# Fitting a minibinder to a histidine-rich site on a bacterial SCP protein

The target, an SCP orthologue domain-containing protein from Actinomycetes, poses a problem of mixed chemistry. Along one largely helical surface, small nonpolar side chains lie among histidines, with positively charged residues nearby. A binder has to cover the nonpolar parts while giving the polar groups suitable partners or leaving them in water.

Target sequence: MVGQYSSAPTHRAVPRHAGDNGEVKRIDPARGEAALRAALRDAEVPESHHDAVTHHNLLTAVRWTLGLLAERHPGHGVEVRVPPAGAVQVLEGPAHRRGTPPNVVETTPGTWIALAAGRLSWDDALHRGLVAASGIRADLSGCLPVVTLEEAE

Starting minibinder, 93 residues: MSEELRSLIEELREIGEEDVVYFMRAKGVSEESVRAFRREMRYVREKLERALESEEGLEEAFEFVERLVREGSLEEEVRKGFKYFLELLEYLR

The two are predicted to dock like this:
Amino acid sequence: MVGQYSSAPTHRAVPRHAGDNGEVKRIDPARGEAALRAALRDAEVPESHHDAVTHHNLLTAVRWTLGLLAERHPGHGVEVRVPPAGAVQVLEGPAHRRGTPPNVVETTPGTWIALAAGRLSWDDALHRGLVAASGIRADLSGCLPVVTLEEAE
Amino acid sequence: MSEELRSLIEELREIGEEDVVYFMRAKGVSEESVRAFRREMRYVREKLERALESEEGLEEAFEFVERLVREGSLEEEVRKGFKYFLELLEYLR
Repeated sequence: MVGQYSSAPTHRAVPRHAGDNGEVKRIDPARGEAALRAALRDAEVPESHHDAVTHHNLLTAVRWTLGLLAERHPGHGVEVRVPPAGAVQVLEGPAHRRGTPPNVVETTPGTWIALAAGRLSWDDALHRGLVAASGIRADLSGCLPVVTLEEAE
Repeated sequence: MSEELRSLIEELREIGEEDVVYFMRAKGVSEESVRAFRREMRYVREKLERALESEEGLEEAFEFVERLVREGSLEEEVRKGFKYFLELLEYLR
């Protein structure tokens, strides 16, 4: 079923420079993990059919895993955007400067949690158009998965 | 108060409103109704802030949100916003 991964959101409003290395609020690991497990269980439910709790768990899982990514791979080389939940800066390298192409990865909450949990590979996400990666260093293959859930599958 | 409960109250106070607003928008709620929901949410945030100070505060916040769900002077879509928020409160408790 295709509904668990949506197309890359190229028409969504981009958060206004969310990343002054804008950090996601730190989430208690137990709550983050519970939210991720719940979101993965509901991955086949289209977002348009989510109830409020399912939606909150999805966004909490995104916030938590983005935070872990930034903690483990600190830097300003690549911006990872997952609207509306947030954005982080990761990986060493020169920060984006005006006049040069930014290194940006943008994707949807459902695609992001699948990548973060290792249910979807980076290469598959790129080939299927599930992520929008721009810039020569916009490559998260070395950073994924972020979390291994032994019972998620 | 346990650390887990404090963390939950902080999450609801800071993030829960935004997630409900996003959910309201996804359901087609007008921006006028979203603004009205945010105006009423100020009182809910005050209750949640007191919940950080006493055990009774969380129950007061629940009771207050329940009253907003039934408040006849509020527009139906605004009351639905509080119904969503109450669902989060009940779930995360």

Every structure and binding outcome described here comes from computation rather than experiment.

The starting binder meets the target with two helices. On helix 1, Glu11, Glu14 and Asp19 form salt bridges with target Arg31, Lys25 and Arg63, respectively, while the binder's Tyr22 and Phe23 lie against target His55 and its surroundings. On helix 4, Tyr84, Leu88, Tyr91 and Leu92 together cover target Ala52, Val53, His56 and Asn57. Each round makes one change to the parent sequence, meaning the best design so far, and is judged against it.

## The polar contacts of helices 1 and 4

Round 1 makes the change Tyr91Ser on helix 4. In the modelled complex, this variant binds about as favorably as the parent sequence. The tyrosine rests against target Val53 and Asn57 and hydrogen-bonds to the latter. Serine keeps only the Val53 contact, while binder Ile15 settles against target Arg63. The ring and its hydrogen bond appear dispensable, but with no clear gain the change is not kept.

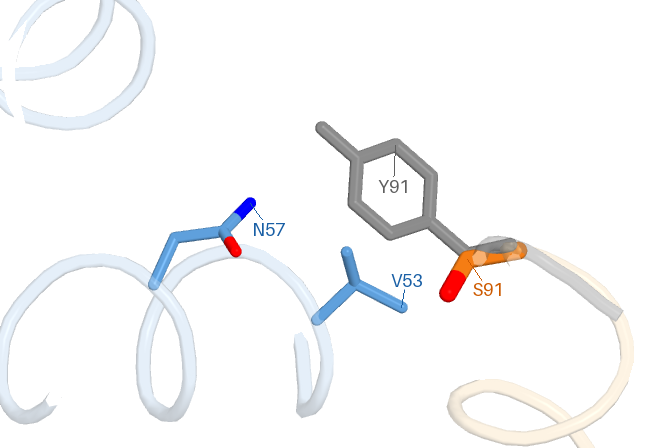
Tyr91Ser is shown with the old side chain in gray, the new one in orange, and target Val53 and Asn57 in blue. Each close-up shows one of several predicted models, with close polar atoms joined by dashes; the discussion ignores those that don't recur across predictions.

In round 2, Glu11Lys on helix 1 lowers predicted binding. The glutamate forms a salt bridge with target Arg31 and a hydrogen bond with target His56. The lysine variant cannot be placed reliably on the target, so its contacts are unknown. A reasonable inference is that reversing the charge turns attraction to the arginine into repulsion. The binder retains Glu11.

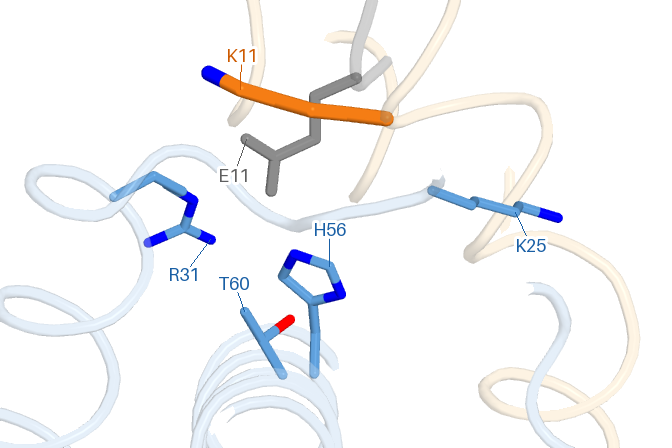
Glu11Lys is shown with target Lys25, Arg31, His56 and Thr60.

When Ile15His is applied to helix 1 in round 3, binding is expected to strengthen greatly. Isoleucine only grazes target Lys25, His56 and Arg63, whereas histidine sits against Arg63. Its neighbors gain contacts too: binder Glu11 hydrogen-bonds to target Thr60, and binder Asp19 and Tyr22 rest against target His56 and Leu59, respectively. Binder Tyr91 fits less closely against target Asn57, though their hydrogen bond remains. A flat, polar ring may suit the arginine better than a branched hydrocarbon does, and may help seat the rest of the helix. This variant becomes the parent sequence.

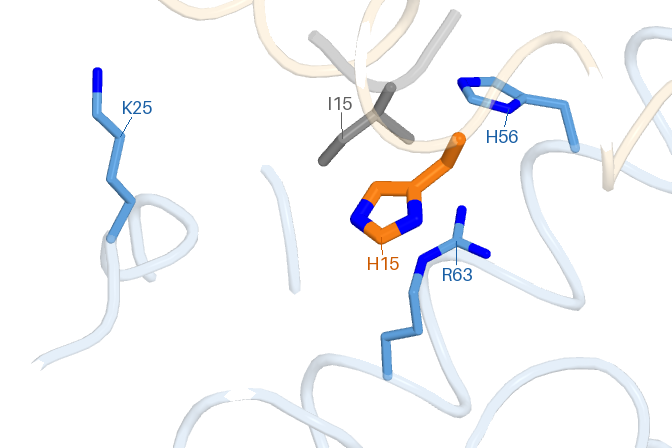
Ile15His is shown with target Lys25, His56 and Arg63.

## Helix 2 and the face of helix 4

Round 4 brings Glu32Ser on helix 2, which is probably indistinguishable from the parent sequence in computed binding. Neither side chain makes lasting contact with the target, so removing this charge presumably costs the interface little. The change is not carried forward.

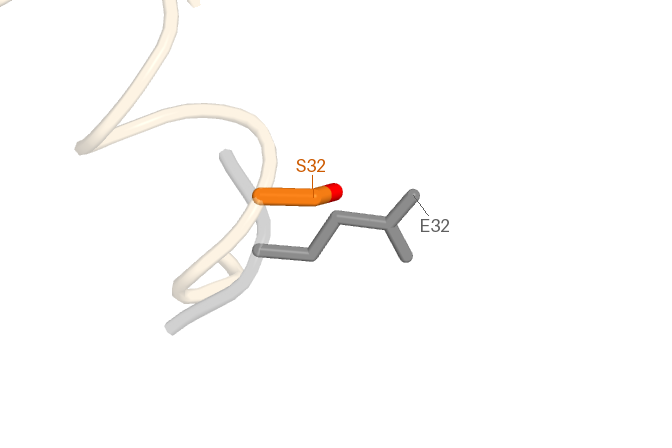
Glu32Ser is shown with no target residue near enough to draw.

Glu87Phe, on helix 4 in round 5, is predicted to be highly detrimental to binding. The glutamate lies at the rim of the interface, just brushing target Asp51, Ala52 and Val53. With phenylalanine, no dependable arrangement of the complex emerges. A bulky ring might crowd this edge, but there are no new contacts to confirm that. The binder keeps Glu87.

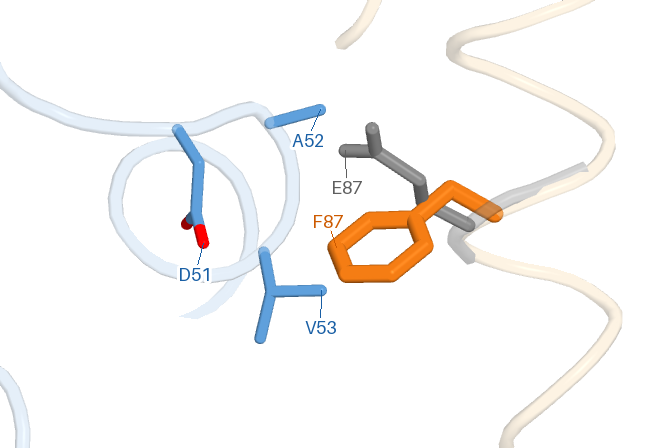
Glu87Phe is shown with target Asp51, Ala52 and Val53.

In the Tyr84His variant of round 6, modelled recognition of the target is poorer. Both rings reach from helix 4 to lie against target Ala52, so the contacts alone do not explain the loss. Histidine is smaller and more polar, and may cover the alanine's methyl group less well. Tyrosine stays.

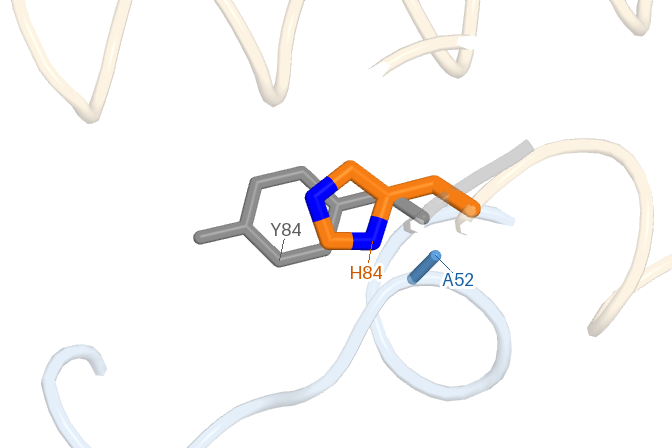
Tyr84His is shown with target Ala52.

Round 7 tries Leu88Gln, one turn along helix 4. In the computed complex, the variant binds far less favorably than the parent sequence. Leucine nestles among target Ala52, Val53 and His56, while the glutamine variant has no trustworthy placement. Burying an amide is costly unless hydrogen bonds replace the water it gives up, and this partly nonpolar patch may not supply them. The change is dropped.

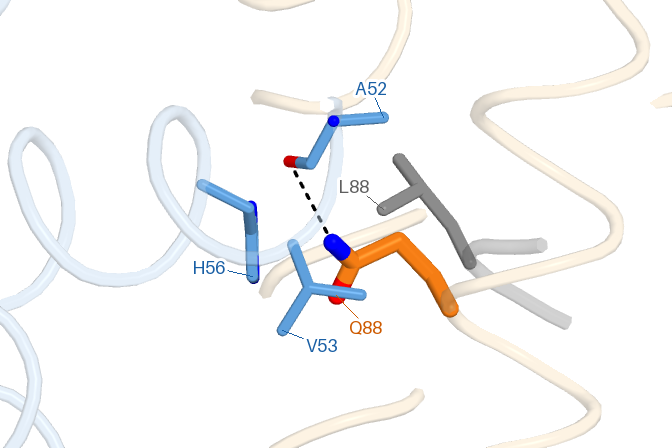
Leu88Gln is shown with target Ala52, Val53 and His56.

## Opposite target Arg63 and the Ala52 patch

In round 8, His15Lys reduces predicted binding. Lysine still lies against target Arg63, but it brings a positive charge close to the arginine's own, which probably contributes to the loss. Binder Glu11 also gives up its hydrogen bond to target Thr60. A new one from binder Lys27 to the backbone of target Ser48 apparently does not compensate, and histidine stays.

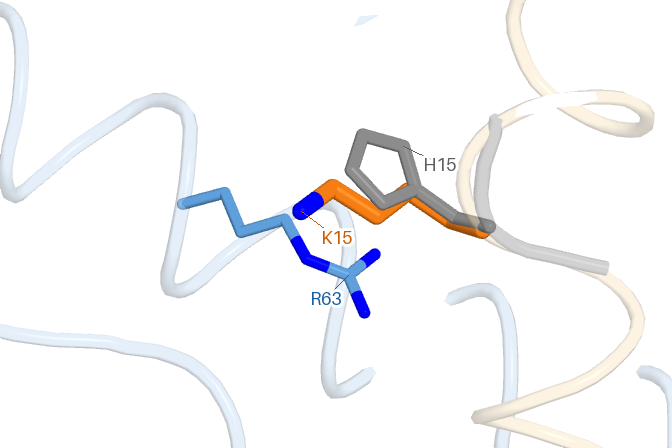
His15Lys is shown beside target Arg63, with the old binder superimposed on the new pose.

With Leu88Tyr in round 9, the binder's hold on the target is expected to weaken sharply. Where leucine fits against target Ala52, Val53 and His56, tyrosine leaves the binding geometry uncertain. Its long, rigid ring and hydroxyl group may be hard to accommodate in a space that suits a compact aliphatic group. The parent sequence is unchanged.

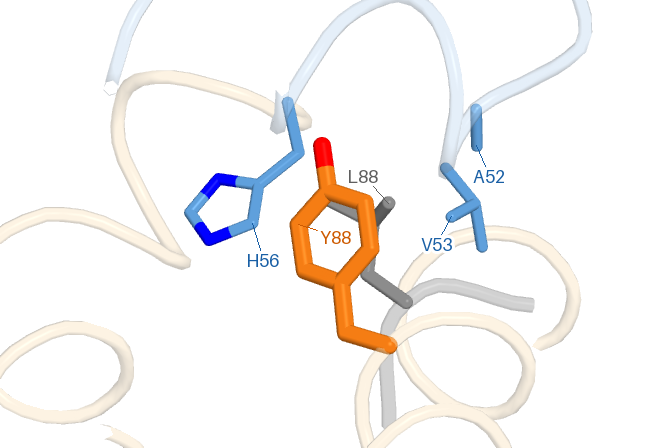
Leu88Tyr is shown with target Ala52, Val53 and His56.

Round 10 turns to His15Gln, predicted to bind much more loosely than the parent sequence. Glutamine maintains the contact with target Arg63 and even adds a hydrogen bond to it. As with lysine, binder Lys27 gains a hydrogen bond to the backbone of target Ser48, and binder Glu11 loses its bond to target Thr60. Charge repulsion cannot explain the result for a neutral side chain, so in this parent the histidine may matter for how helix 1 sits. An added hydrogen bond does not guarantee a better design, and the change is set aside.

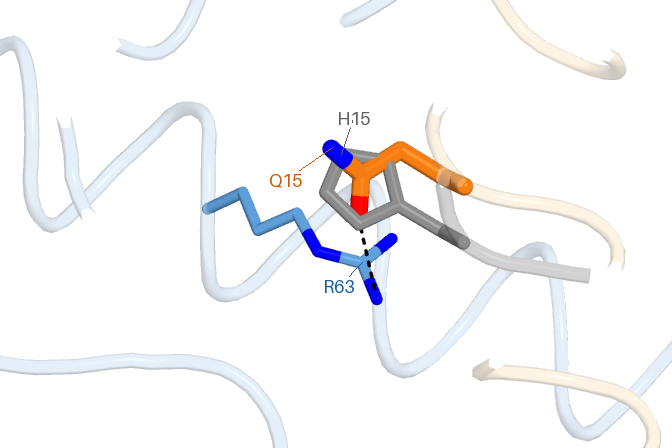
His15Gln is shown with target Arg63.

Leu88Phe, in round 11, is computed to be very harmful to binding. Phenylalanine touches the same target residues as leucine, Ala52, Val53 and His56, but contacts move elsewhere. Early in helix 1, binder Ser7 hydrogen-bonds to the backbone of target Asp28, and binder Leu8 and Glu11 meet target Arg31 and Thr60. Farther along, binder Asp19 and Tyr22 lose their close fit with target His56 and Leu59, and binder Tyr91 loses its hydrogen bond to target Asn57. The larger ring may tilt the binder, which suggests that being nonpolar is not enough at this position. Leucine is retained.

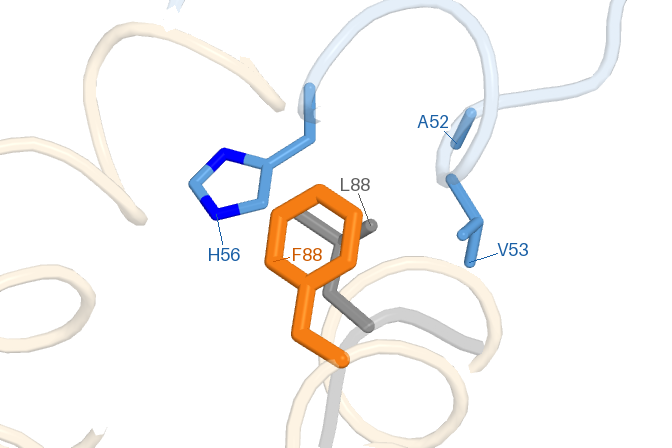
Leu88Phe is shown with target Ala52, Val53 and His56.

In the Tyr84Ile variant of round 12, predicted recognition is far poorer. Unlike tyrosine, isoleucine hardly reaches target Ala52, and binder Leu88 loses touch with that alanine as well. Binder Ser7, Leu8 and Glu11 make the same gains as in round 11, while binder Tyr22 parts from target Leu59. Taken with the histidine result, this suggests that a large ring covers the alanine better than a shorter side chain can. The binder keeps Tyr84.

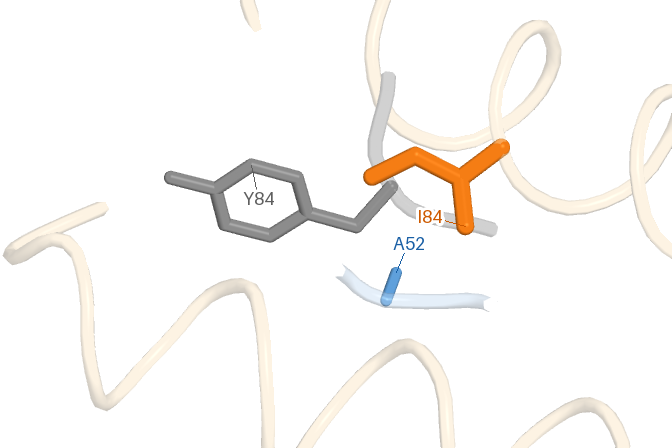
Tyr84Ile is shown with target Ala52.

## Around target Val53 and His55

Round 13 applies Tyr91Ser to the parent sequence that now carries His15. In the modelled complex, the variant binds more favorably. Serine preserves the contact with target Val53 and gives up the hydrogen bond to target Asn57, while binder Leu8 and Glu11 come to rest against target Arg31 and Thr60. Those gains also appear in unfavorable variants, so they cannot be the whole explanation. The same change is neutral in round 1, and the two parents differ only at position 15, so the smaller side chain may let the binder settle in a way that depends on the histidine. Ile15His+Tyr91Ser becomes the parent sequence.

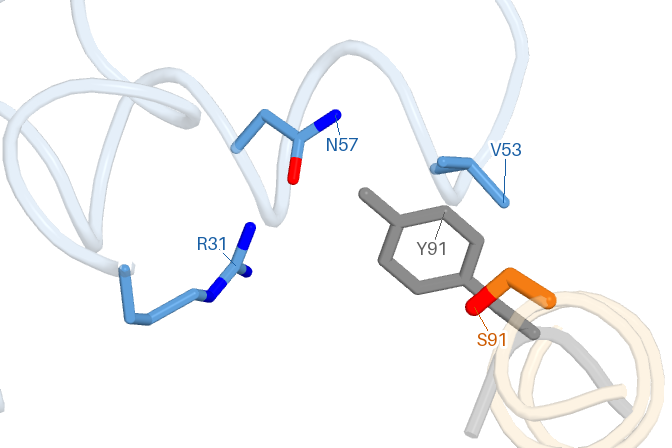
Tyr91Ser is shown with target Arg31, Val53 and Asn57.

In round 14, Tyr22Ser on helix 1 raises predicted binding. Tyrosine spreads across target His55, Leu59 and Pro84. Serine no longer reaches the leucine, but it still touches the proline and forms a hydrogen bond with the histidine. Binder Asp19 also gains a backbone hydrogen bond to target His55. Removing the ring plausibly gives that histidine access to polar partners along the helix. The parent sequence is now Ile15His+Tyr22Ser+Tyr91Ser.

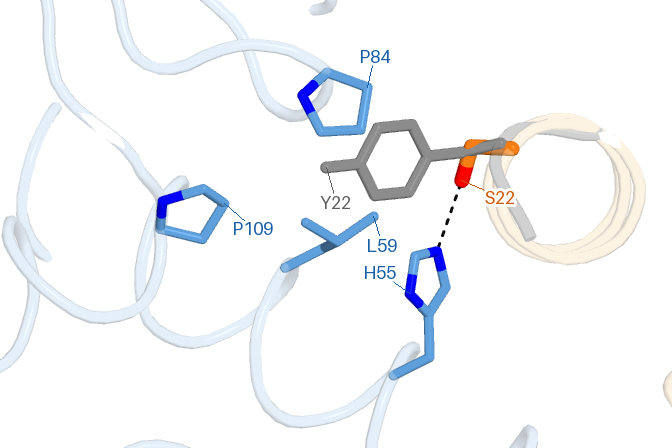
Tyr22Ser is shown with target His55, Leu59, Pro84 and Pro109.

When Leu88Lys is introduced in round 15, binding is expected to weaken greatly. Leucine's contacts with target Ala52, Val53 and His56 disappear, lysine finds no stable partner, and the binder shifts. Its Lys27 now hydrogen-bonds to the backbone of target Ser48 and His50, and its Tyr84 reaches target Val53. Meanwhile, binder Leu12, Phe23 and Ser91 pull away from target His56, His50 and Val53, respectively. The cost of burying a charge probably drives this rearrangement, and the change is rejected.

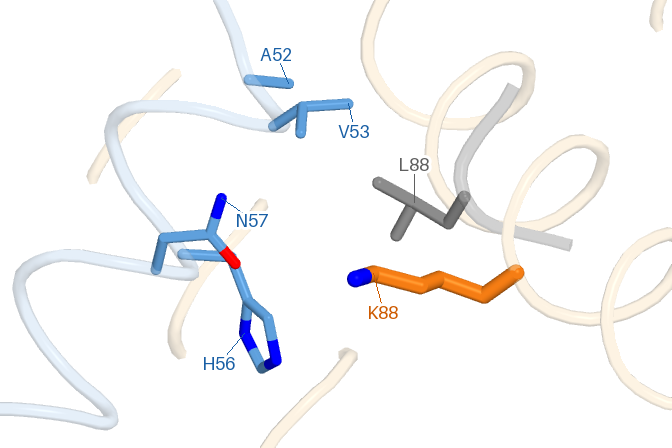
Leu88Lys is shown with target Ala52, Val53, His56 and Asn57.

## Helix 2 and the neighborhood of target Arg63

Round 16 tests Arg38Gly on helix 2, which is about level with the parent sequence in predicted binding. Neither residue engages the target consistently. A salt bridge appears between binder Glu18 and target Arg63, but it brings no clear overall benefit, so the binder keeps Arg38.

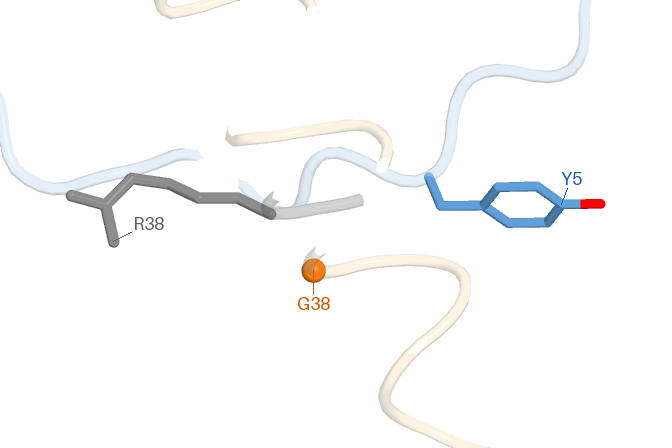
Arg38Gly is shown with target Tyr5.

His15Gln, applied to the current parent sequence in round 17, is predicted to be roughly neutral for binding. Glutamine lies against target Arg63 as histidine does, and this time binder Glu11 does not lose its hydrogen bond to target Thr60. The contrast with round 10 suggests that the binder's Ser22 and Ser91 make the interface less dependent on the histidine, though this comparison cannot separate their roles. Histidine is retained.

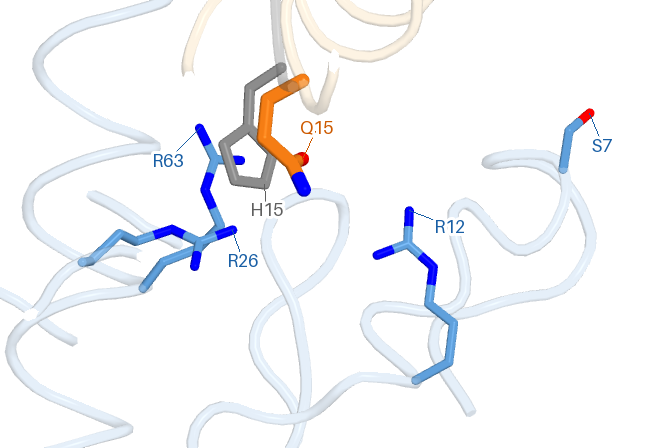
His15Gln is shown with target Ser7, Arg12, Arg26 and Arg63.

## The interface as a whole

The best design in the series is Ile15His+Tyr22Ser+Tyr91Ser. It is predicted to bind far better than the starting design, and its interface is modelled with confidence.

Final sequence: MSEELRSLIEELREHGEEDVVSFMRAKGVSEESVRAFRREMRYVREKLERALESEEGLEEAFEFVERLVREGSLEEEVRKGFKYFLELLESLR

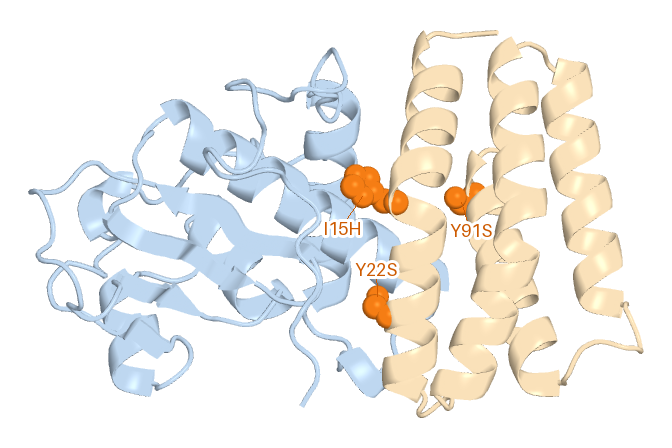
The final complex is shown with the target in pale blue, the binder in pale orange, and the side chains that differ from the start as orange spheres.

On helix 1, the predictions favor acidic side chains opposite the target's arginines. Binder Glu11 pairs with target Arg31 and hydrogen-bonds to target Thr60, while binder Asp19 pairs with target Arg63 and hydrogen-bonds to target His55 and His56. Histidine is the most dependable choice tried at binder position 15, with glutamine matching it only in the parent that carries both serine changes. At position 22, a small hydrogen-bonding partner for target His55 is preferred to tyrosine. Binder Phe23 covers target His50, Asp51, Ala52 and His55, although its importance, like that of Asp19, is inferred from contacts alone.

On helix 4, the predictions favor closely fitted cover for target Ala52, Val53 and His56. Binder position 88 calls for leucine, as the polar, charged and aromatic replacements tried all fare far worse. Position 84 prefers tyrosine to histidine or isoleucine, and position 91 prefers a small serine once His15 is present. The features to avoid in the binder are positive charge at positions 11 and 15, a bulky ring at 87 or 88, a polar or charged group at 88, and a smaller side chain at 84.